# Side-chain swaps in a minibinder against a large polyvalent protein associated domain

The target is a large polyvalent protein associated domain-containing protein, and the sequence used here may be just one domain of it. The site is made mostly of loops, with some strand and helix, and mixes aromatic, polar and charged side chains.

Target sequence: MDKSHVYVKVDNRGCIIRCEGGYTTPADLTGWVQIDKGYGDRYNLCQSNYFDGNLYTEDGIPCYKLVDGKVMDRTLEEIAADRTALPAPMPTQEERISALESAMLSMMGVNIDV

The starting binder, a helical minibinder of 85 residues: SLSEFVKGKIREFIAQIDKLEENGNVSNENYNRAAIEKVKQEMSKQFSKVPDELKDEYKKVLAKIIGRGDFRTLEQMKNALKSLL

In silico complex, binder last:
């Protein structure tokens, strides 16, 4: 009985972007780093079971990083910094209409006051 | 050929993807990343609910879709799942 191996893939910042192993071991391990091995479903189904939380926040920000071959939680400050770099959410139709109404009222207000 | 039970599970995952596509920005790289991982987690969670005699068949599905797949979009993942039906 062989241990299941856990692999992660990282981006250029060391953030963990994928975790696979055991039953889901990638066919090509180029660019993957082995971080652990063991028995049982924690390792056989590691993409769901190995980490205590999800790999990403709901808005798609990585939660973990690899530092000197060790898994580390990303800090709230690191996550917040990534979040400030995200594009603004696309406005809804209602939000776009509201913005246009505000701009029109502002233009009318300026014109009326002059 | 896959059993009807496992095909049923595959259809459920496709339906989950359809809902995720309806509920988010499918052009956004970060949204796709997070949504794909959510579907992978659901596929893995279903393993314990697969009858013992079908577990080996289901493992092949996990290996093919999750292990060998390299999806950037929900559409790519959905097409891979559909190819098993």
């Amino acid at each position: 009985m062989d241990k299941s191996h856990v692999y992660v893939k990282v981006d250029n910042r060391g953030c963990i972007i994928r975790c696979e192993g055991g039953y889901t071991t990638p066919a090509d391990l180029t660019g993957w780093v082995q971080i652990d091995k063991g028995y049982g479903d924690r390792y056989n189904l590691c993409q769901s079971n190995y980490f205590d939380g999800n790999l990403y926040t709901e808005d798609g920000i990585p939660c973990y990083k690899l530092v000197d071959g060790k898994v580390m939680d990303r800090t709230l400050e690191e996550i917040a910094a990534d979040r400030t770099a995200l594009p603004a959410p696309m406005p809804t139709q209602e939000e776009r209409i509201s913005a246009l109404e505000s701009a029109m009222l502002s233009m009318m207000g300026v014109n009326i006051d002059v | 050929s896959l059993s009807e039970f496992v095909k049923g599970k595959i259809r459920e995952f496709i339906a989950q993807i359809d809902k995720l596509e309806e509920n988010g920005n499918v052009s956004n790289e970060n949204y796709n990343r997070a949504a794909i991982e959510k579907v992978k987690q659901e596929m893995s969670k279903q393993f314990s609910k697969v009858p013992d005699e079908l577990k080996d068949e289901y493992k092949k599905v996990l290996a093919k879709i999750i292990g060998r797949g390299d999806f950037r979009t929900l559409e790519q993942m959905k097409n891979a799942l559909k190819s098993l039906l």

The binder meets the site mainly through its second and third helices. Each design is compared with the template, meaning the best binder up to that point. All structures and binding outcomes here are computed predictions, not measurements.

1. What does A63K do in the binder's third helix? The swap is predicted to be harmless, with no real gain. Ala63 only grazes the target's Tyr23, and the longer lysine does the same, so the starting binder remains the template.

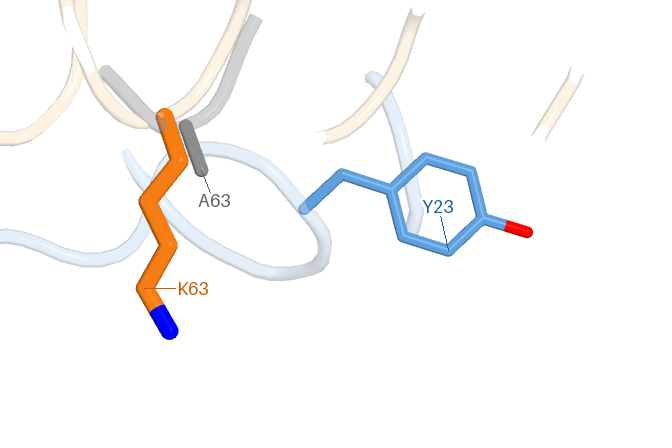
A63K beside the target's Tyr23, with the old side chain in gray, the new one in orange and the target in blue. Dashes in these pictures mark polar contacts in a single prediction; the text goes by what most predictions agree on, which may be fewer bonds.

2. What comes of reversing a charge in the second helix with E37K? It is predicted to be very harmful. The binder's Glu37 rests on the target's Tyr56, close to the like charge of target Glu20. Lysine looks a natural partner for that acid, yet no reliable complex emerges. One possibility is that it crowds too much positive charge near the binder's Lys40 and the target's Arg18.

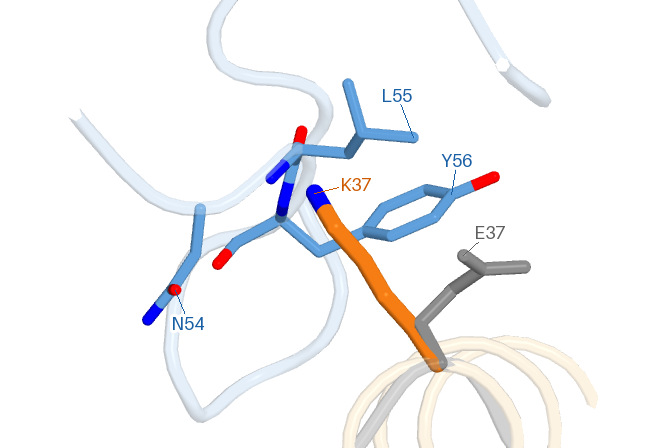
E37K laid onto the template's pose, with the target's Asn54, Leu55 and Tyr56.

3. How does R33E/D70E fare? This pair is predicted to be very harmful. In the template, Arg33 lies against the target's Tyr56 and hydrogen bonds to the backbone of its Gly60, while the binder's loop residue Asp70 forms a salt bridge with target Arg18. With one charge reversed and one acid lengthened, the binder cannot be placed with confidence, and either swap could be responsible.

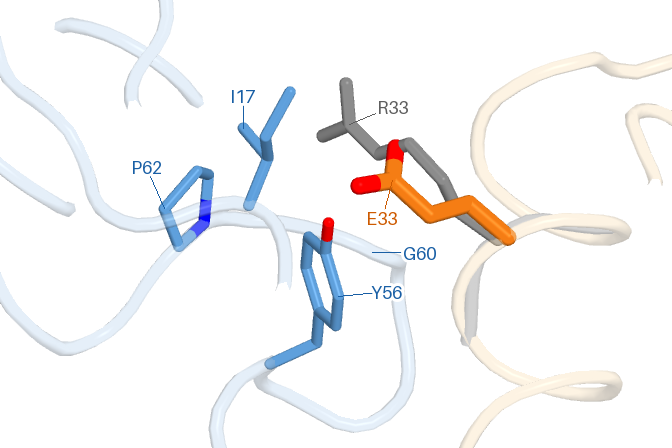
R33E laid onto the template's pose, with the target's Ile17, Tyr56, Gly60 and Pro62.

4. What if K40M removes a charge from the second helix? The change is predicted to be harmful. The binder's Lys40 sits near the target's Arg18 and forms a salt bridge with its Glu20, whereas methionine only brushes these two and Gln47. Binder Ile66 gains a backbone hydrogen bond to Arg18, but binder Ser44 loses its bond to Gln47. The salt bridge seems worth more than relief from nearby like charges.

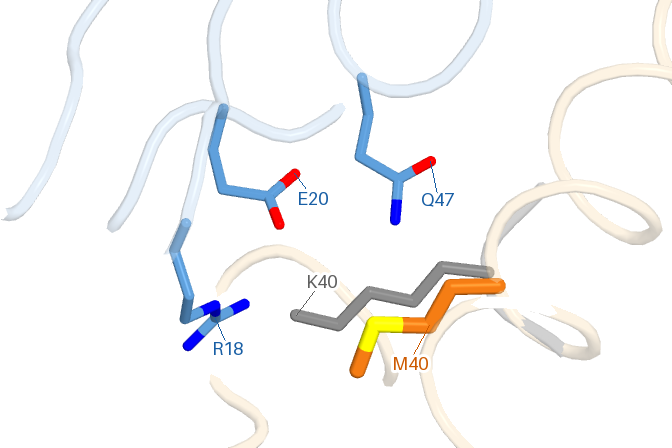
K40M with the target's Arg18, Glu20 and Gln47.

5. What happens with G67F in the third helix? It is predicted to be very harmful. The binder's Gly67 skims the target loop from Thr24 to Ala27, and with phenylalanine there is no convincing docked arrangement. Having no side chain probably lets the helix approach this loop more closely than a ring allows.

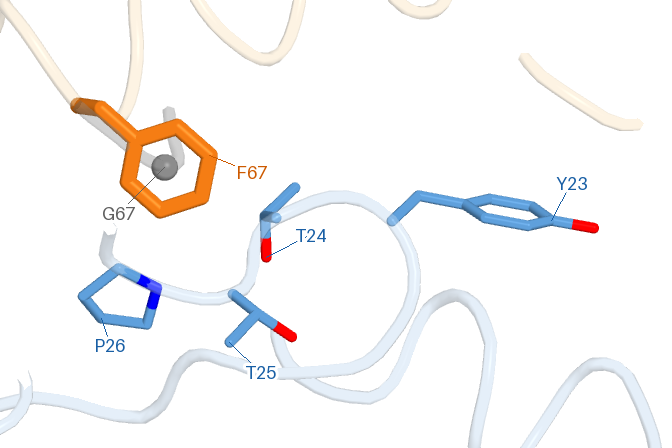
G67F with the target's Tyr23, Thr24, Thr25 and Pro26.

6. Where does R33E/S44M lead? The design is predicted to be very harmful to binding. It replaces the arginine that reaches the target's Tyr56 and Gly60, along with the small serine that tucks against target Leu45 and hydrogen bonds to Gln47. No dependable complex results, and the cost of the longer methionine cannot be separated from that of the charge reversal.

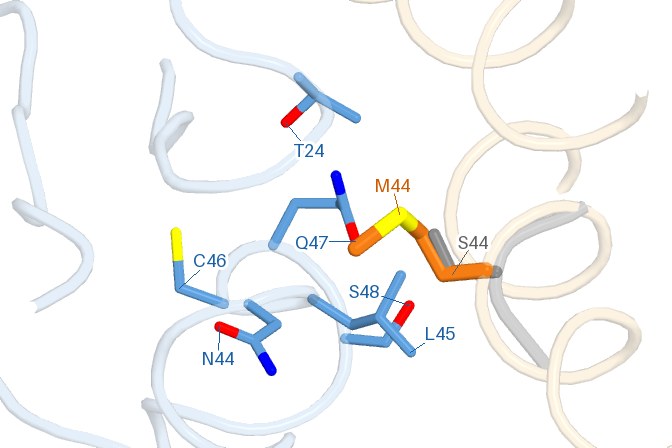
S44M laid onto the template's pose, with the target's Thr24 and Asn44 through Ser48.

7. How about S44N/F47L, both in the second helix? Together they are predicted to be very harmful. The binder's Phe47 lies against the target's Tyr23 and Leu45, and its Ser44 shares that leucine. The swaps keep one position hydrophobic and the other polar, yet the binder finds no clear placement. Shape may matter at either spot or both.

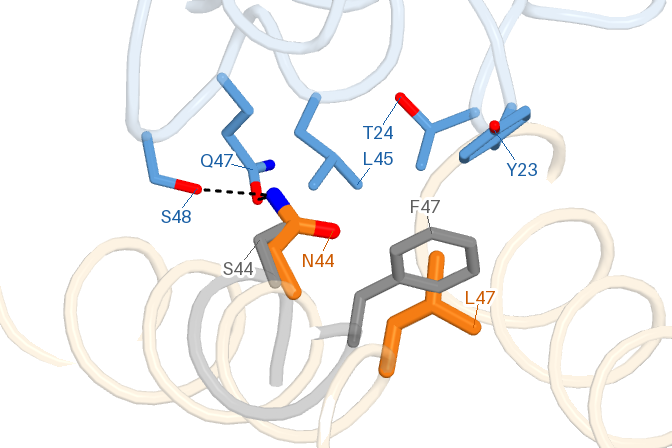
S44N/F47L with the target's Tyr23, Thr24, Leu45, Gln47 and Ser48.

8. What does E22A do in the first helix? This swap is predicted to be helpful, and the design becomes the template. Neither glutamate nor alanine at binder position 22 keeps a steady contact with the target, so the contacts do not explain the gain. Alanine favors helices and might steady the binder's own fold.

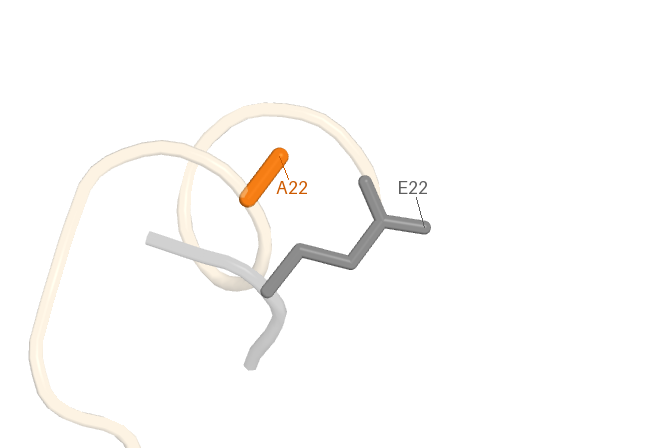
E22A, with no target residue close enough to be drawn.

9. How does the new template respond to G67Y? The swap is predicted to be very harmful. Glycine lightly touches the target's Thr24, Thr25 and Pro26, while tyrosine leaves the binder without a credible fit. As with phenylalanine, bulk is the likely problem.

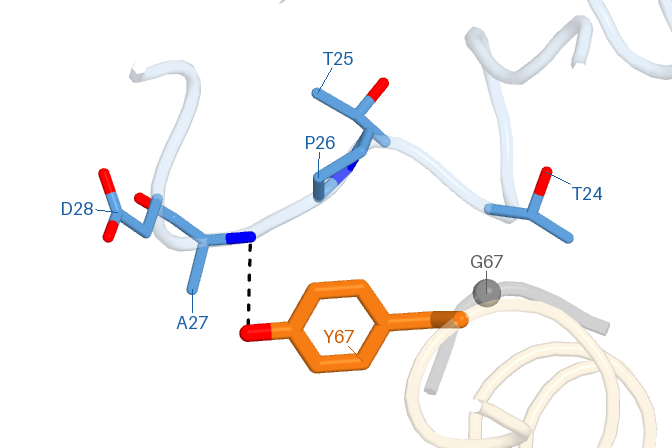
G67Y with the target's Thr24 through Asp28.

10. What follows when R33K trades one positive side chain for another? It is predicted to be harmful. Lysine still leans on the target's Tyr56 but lacks arginine's hydrogen bond to the Gly60 backbone, and the binder's Gln41 slips off target Gln47. Charge alone is apparently not enough, and losing touch with Gly60 may be part of the cost.

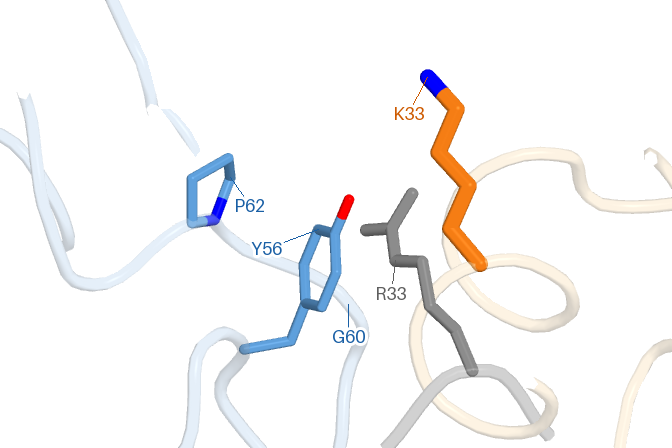
R33K with the target's Tyr56, Gly60 and Pro62.

11. What is the effect of Q41K in the second helix? It is predicted to be harmless, and the template stays as it is. The binder's Gln41 rests against the target's Gln47, while lysine lies against target Ser48 and hydrogen bonds to Asn54. The two sets of contacts appear to be a roughly even trade.

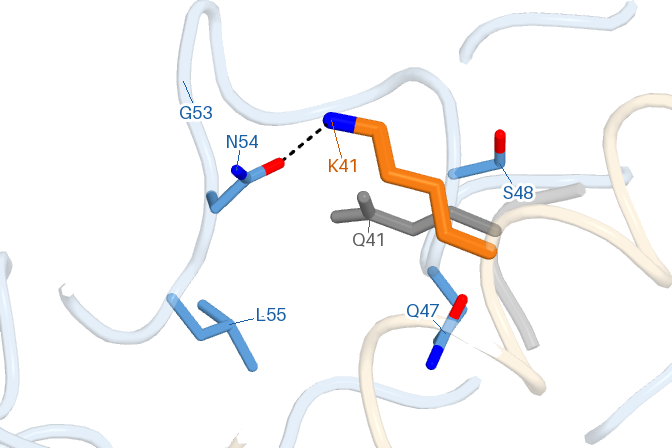
Q41K with the target's Gln47, Ser48, Gly53, Asn54 and Leu55.

12. How does N30H/F47R turn out? The combination is predicted to be very harmful. Asn30, in a binder loop, touches the target's Gly60, and Phe47 covers the target's Tyr23 and Leu45. After the swaps, the docking is uncertain. A charged arginine plausibly suits that hydrophobic patch poorly, though the histidine may contribute too.

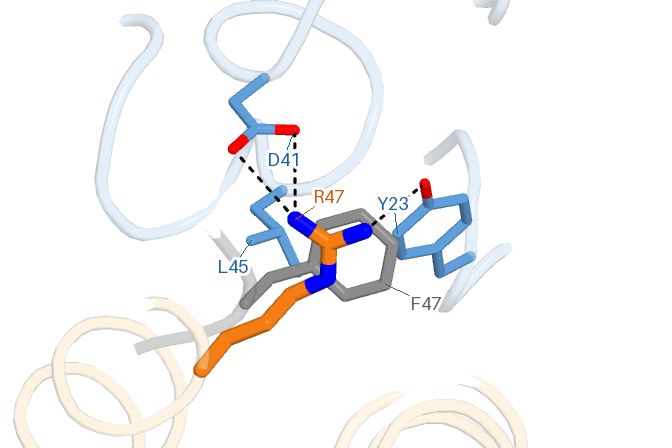
F47R with the target's Tyr23, Asp41 and Leu45.

13. What about K40I? This swap is predicted to be very harmful. Like methionine, isoleucine cannot form lysine's salt bridge with the target's Glu20, and this time no trustworthy complex appears. Its branch close to the backbone may be harder to accommodate than methionine's flexible chain.

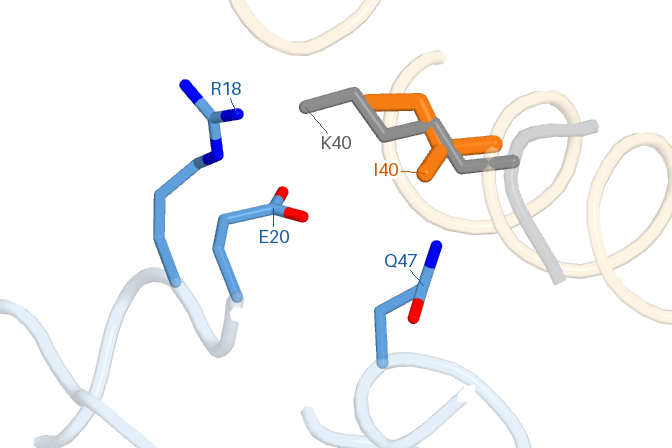
K40I with the target's Arg18, Glu20 and Gln47.

14. What do two tyrosines, L62Y/G67Y, do in the third helix? They are predicted to be very harmful. The template's Leu62 brushes the target's Thr24 and Leu45, and its Gly67 skims target Thr24 through Pro26. The variant has no well-defined position on the target. G67Y does that alone, so this design says little about Tyr62.

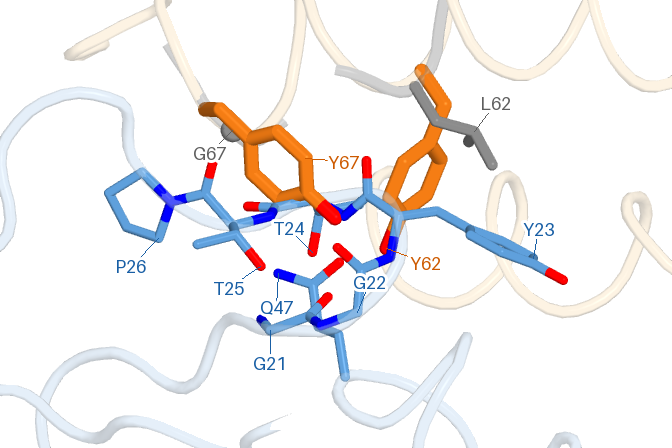
L62Y/G67Y laid onto the template's pose, with the target's Gly21 through Pro26 and Gln47.

15. What does an acid bring in S44D? The swap is predicted to be harmless, and it is not carried forward. In the current template, Ser44 only grazes the target's Leu45, Gln47 and Ser48. Aspartate settles against Leu45 and Ser48, hydrogen bonding to the latter's backbone and side chain. Binder Asn30 also picks up target Leu86, while binder Gln41 leaves Gln47. The cost of partly burying a charge may cancel the new bonds.

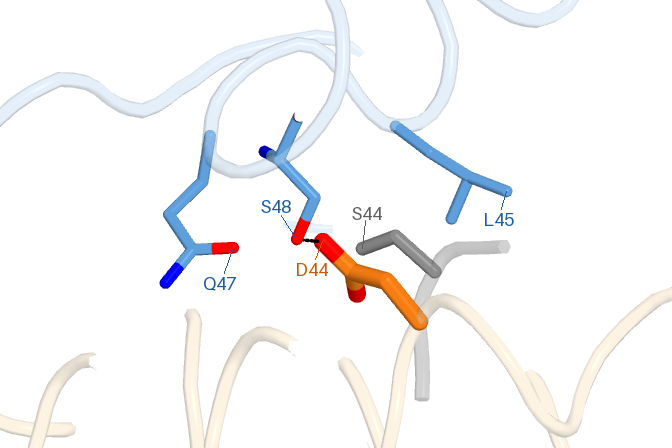
S44D with the target's Leu45, Gln47 and Ser48.

16. How does L62Y/R68D compare with the template? It is predicted to be harmful. Where leucine made only light contact, the binder's Tyr62 presses against the target's Tyr23, Thr24 and Leu45 and hydrogen bonds to Gln47, which loses its contact with binder Gln41. Asp68, like the arginine it replaces, hardly reaches target Ala27. These contacts do not readily explain the decline, and neither swap can be singled out.

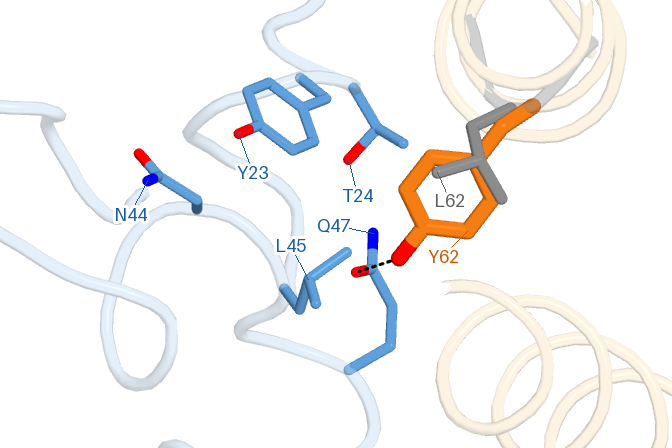
L62Y with the target's Tyr23, Thr24, Asn44, Leu45 and Gln47.

17. What does R68N do at the end of the third helix? It is predicted to be helpful, and it joins E22A in the template. Arginine only brushes the target's Ala27, whereas asparagine hydrogen bonds to that residue's backbone. A short polar side chain seems well matched to the exposed backbone of this loop.

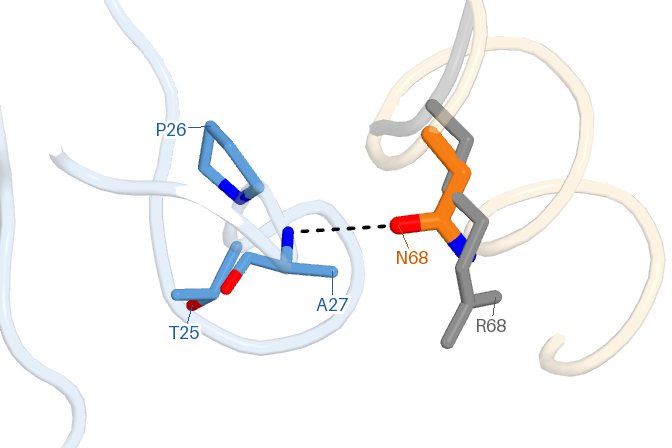
R68N with the target's Thr25, Pro26 and Ala27.

18. How does G67Y behave with the binder's Asn68 next door? Again it is predicted to be very harmful. Glycine's light contact with the target's Thr24 through Pro26 gives way to an unreliable complex, suggesting that the new neighbor makes no room for a ring.

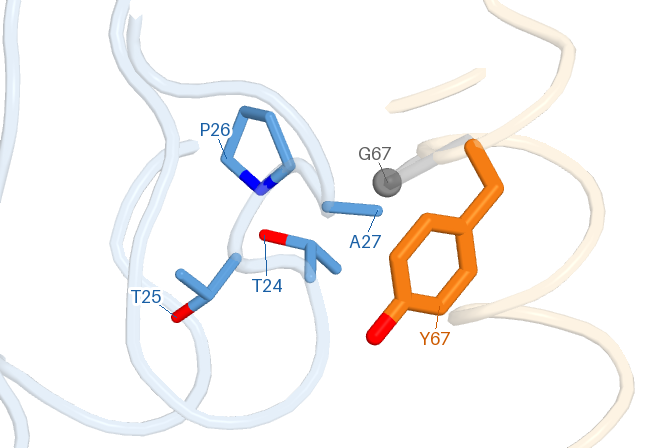
G67Y laid onto the template's pose, with the target's Thr24 through Ala27.

19. What results from R33P/N68D? The pair is predicted to be helpful, and both swaps are kept. The binder's Pro33 gives up arginine's hydrogen bond but sits against both Tyr56 and Gly60 of the target, while Asp68 keeps the bond to the target's Ala27 backbone. Binder Ala34 now meets target Glu58, and binder Ser44 hydrogen bonds to target Ser48. In exchange, the binder's Asn30 leaves Gly60, and its Lys40 and Gln41 leave target Gln47. Proline often suits the start of a helix and may help seat this one, but neither swap is tested alone on this template.

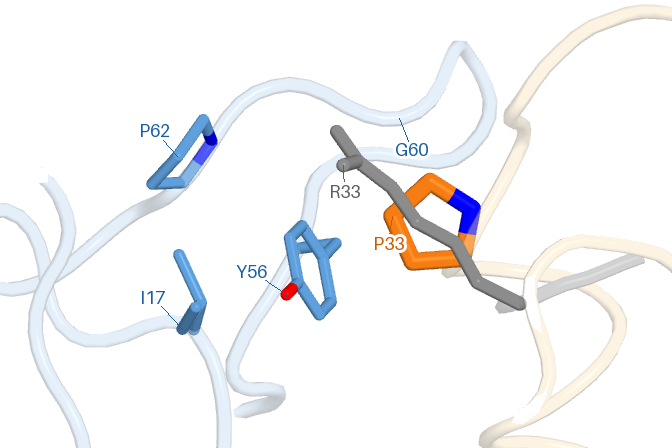
R33P with the target's Ile17, Tyr56, Gly60 and Pro62.

The best design overall carries E22A/R33P/R68D relative to the starting binder, and is predicted to be far better than it.

Final sequence: SLSEFVKGKIREFIAQIDKLEANGNVSNENYNPAAIEKVKQEMSKQFSKVPDELKDEYKKVLAKIIGDGDFRTLEQMKNALKSLL

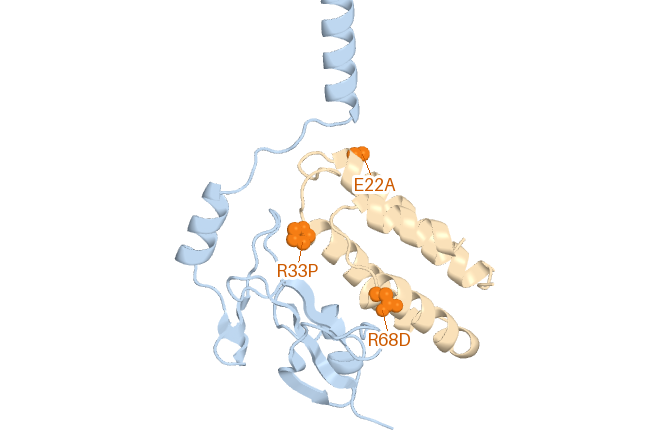
The final complex, with the target in pale blue, the binder in pale orange and side chains that differ from the start as orange spheres.

So what does this target want from a binder? Along the second helix, the predictions favor covering the target's Tyr56 with Glu37 and with a residue at position 33 that also reaches target Gly60, proline in the best design. They favor a positive Lys40 opposite target Glu20, and they retain the aromatic Phe47 on target Tyr23 and Leu45, with binder Lys59 also against Tyr23. The binder's Ala34 and Lys38 meet target Glu58, the lysine through a salt bridge. There is some freedom among polar side chains, with glutamine or lysine at binder position 41 and serine or aspartate at 44.

Around the end of the third helix, the predictions favor glycine at 67 and a short polar residue at 68 that can bond to the target's Ala27 backbone. The target's Arg18 is held by the backbones of binder Ile66, Gly67 and Gly69 and by a salt bridge from Asp70.

In the binder, the predictions argue against aromatic rings at 67, hydrophobic replacements for Lys40, and lysine at 33 or 37. Glutamate at 33 and replacements for Phe47 also look risky, though they appear only in paired swaps. Extra contacts alone do not guarantee a better predicted binder.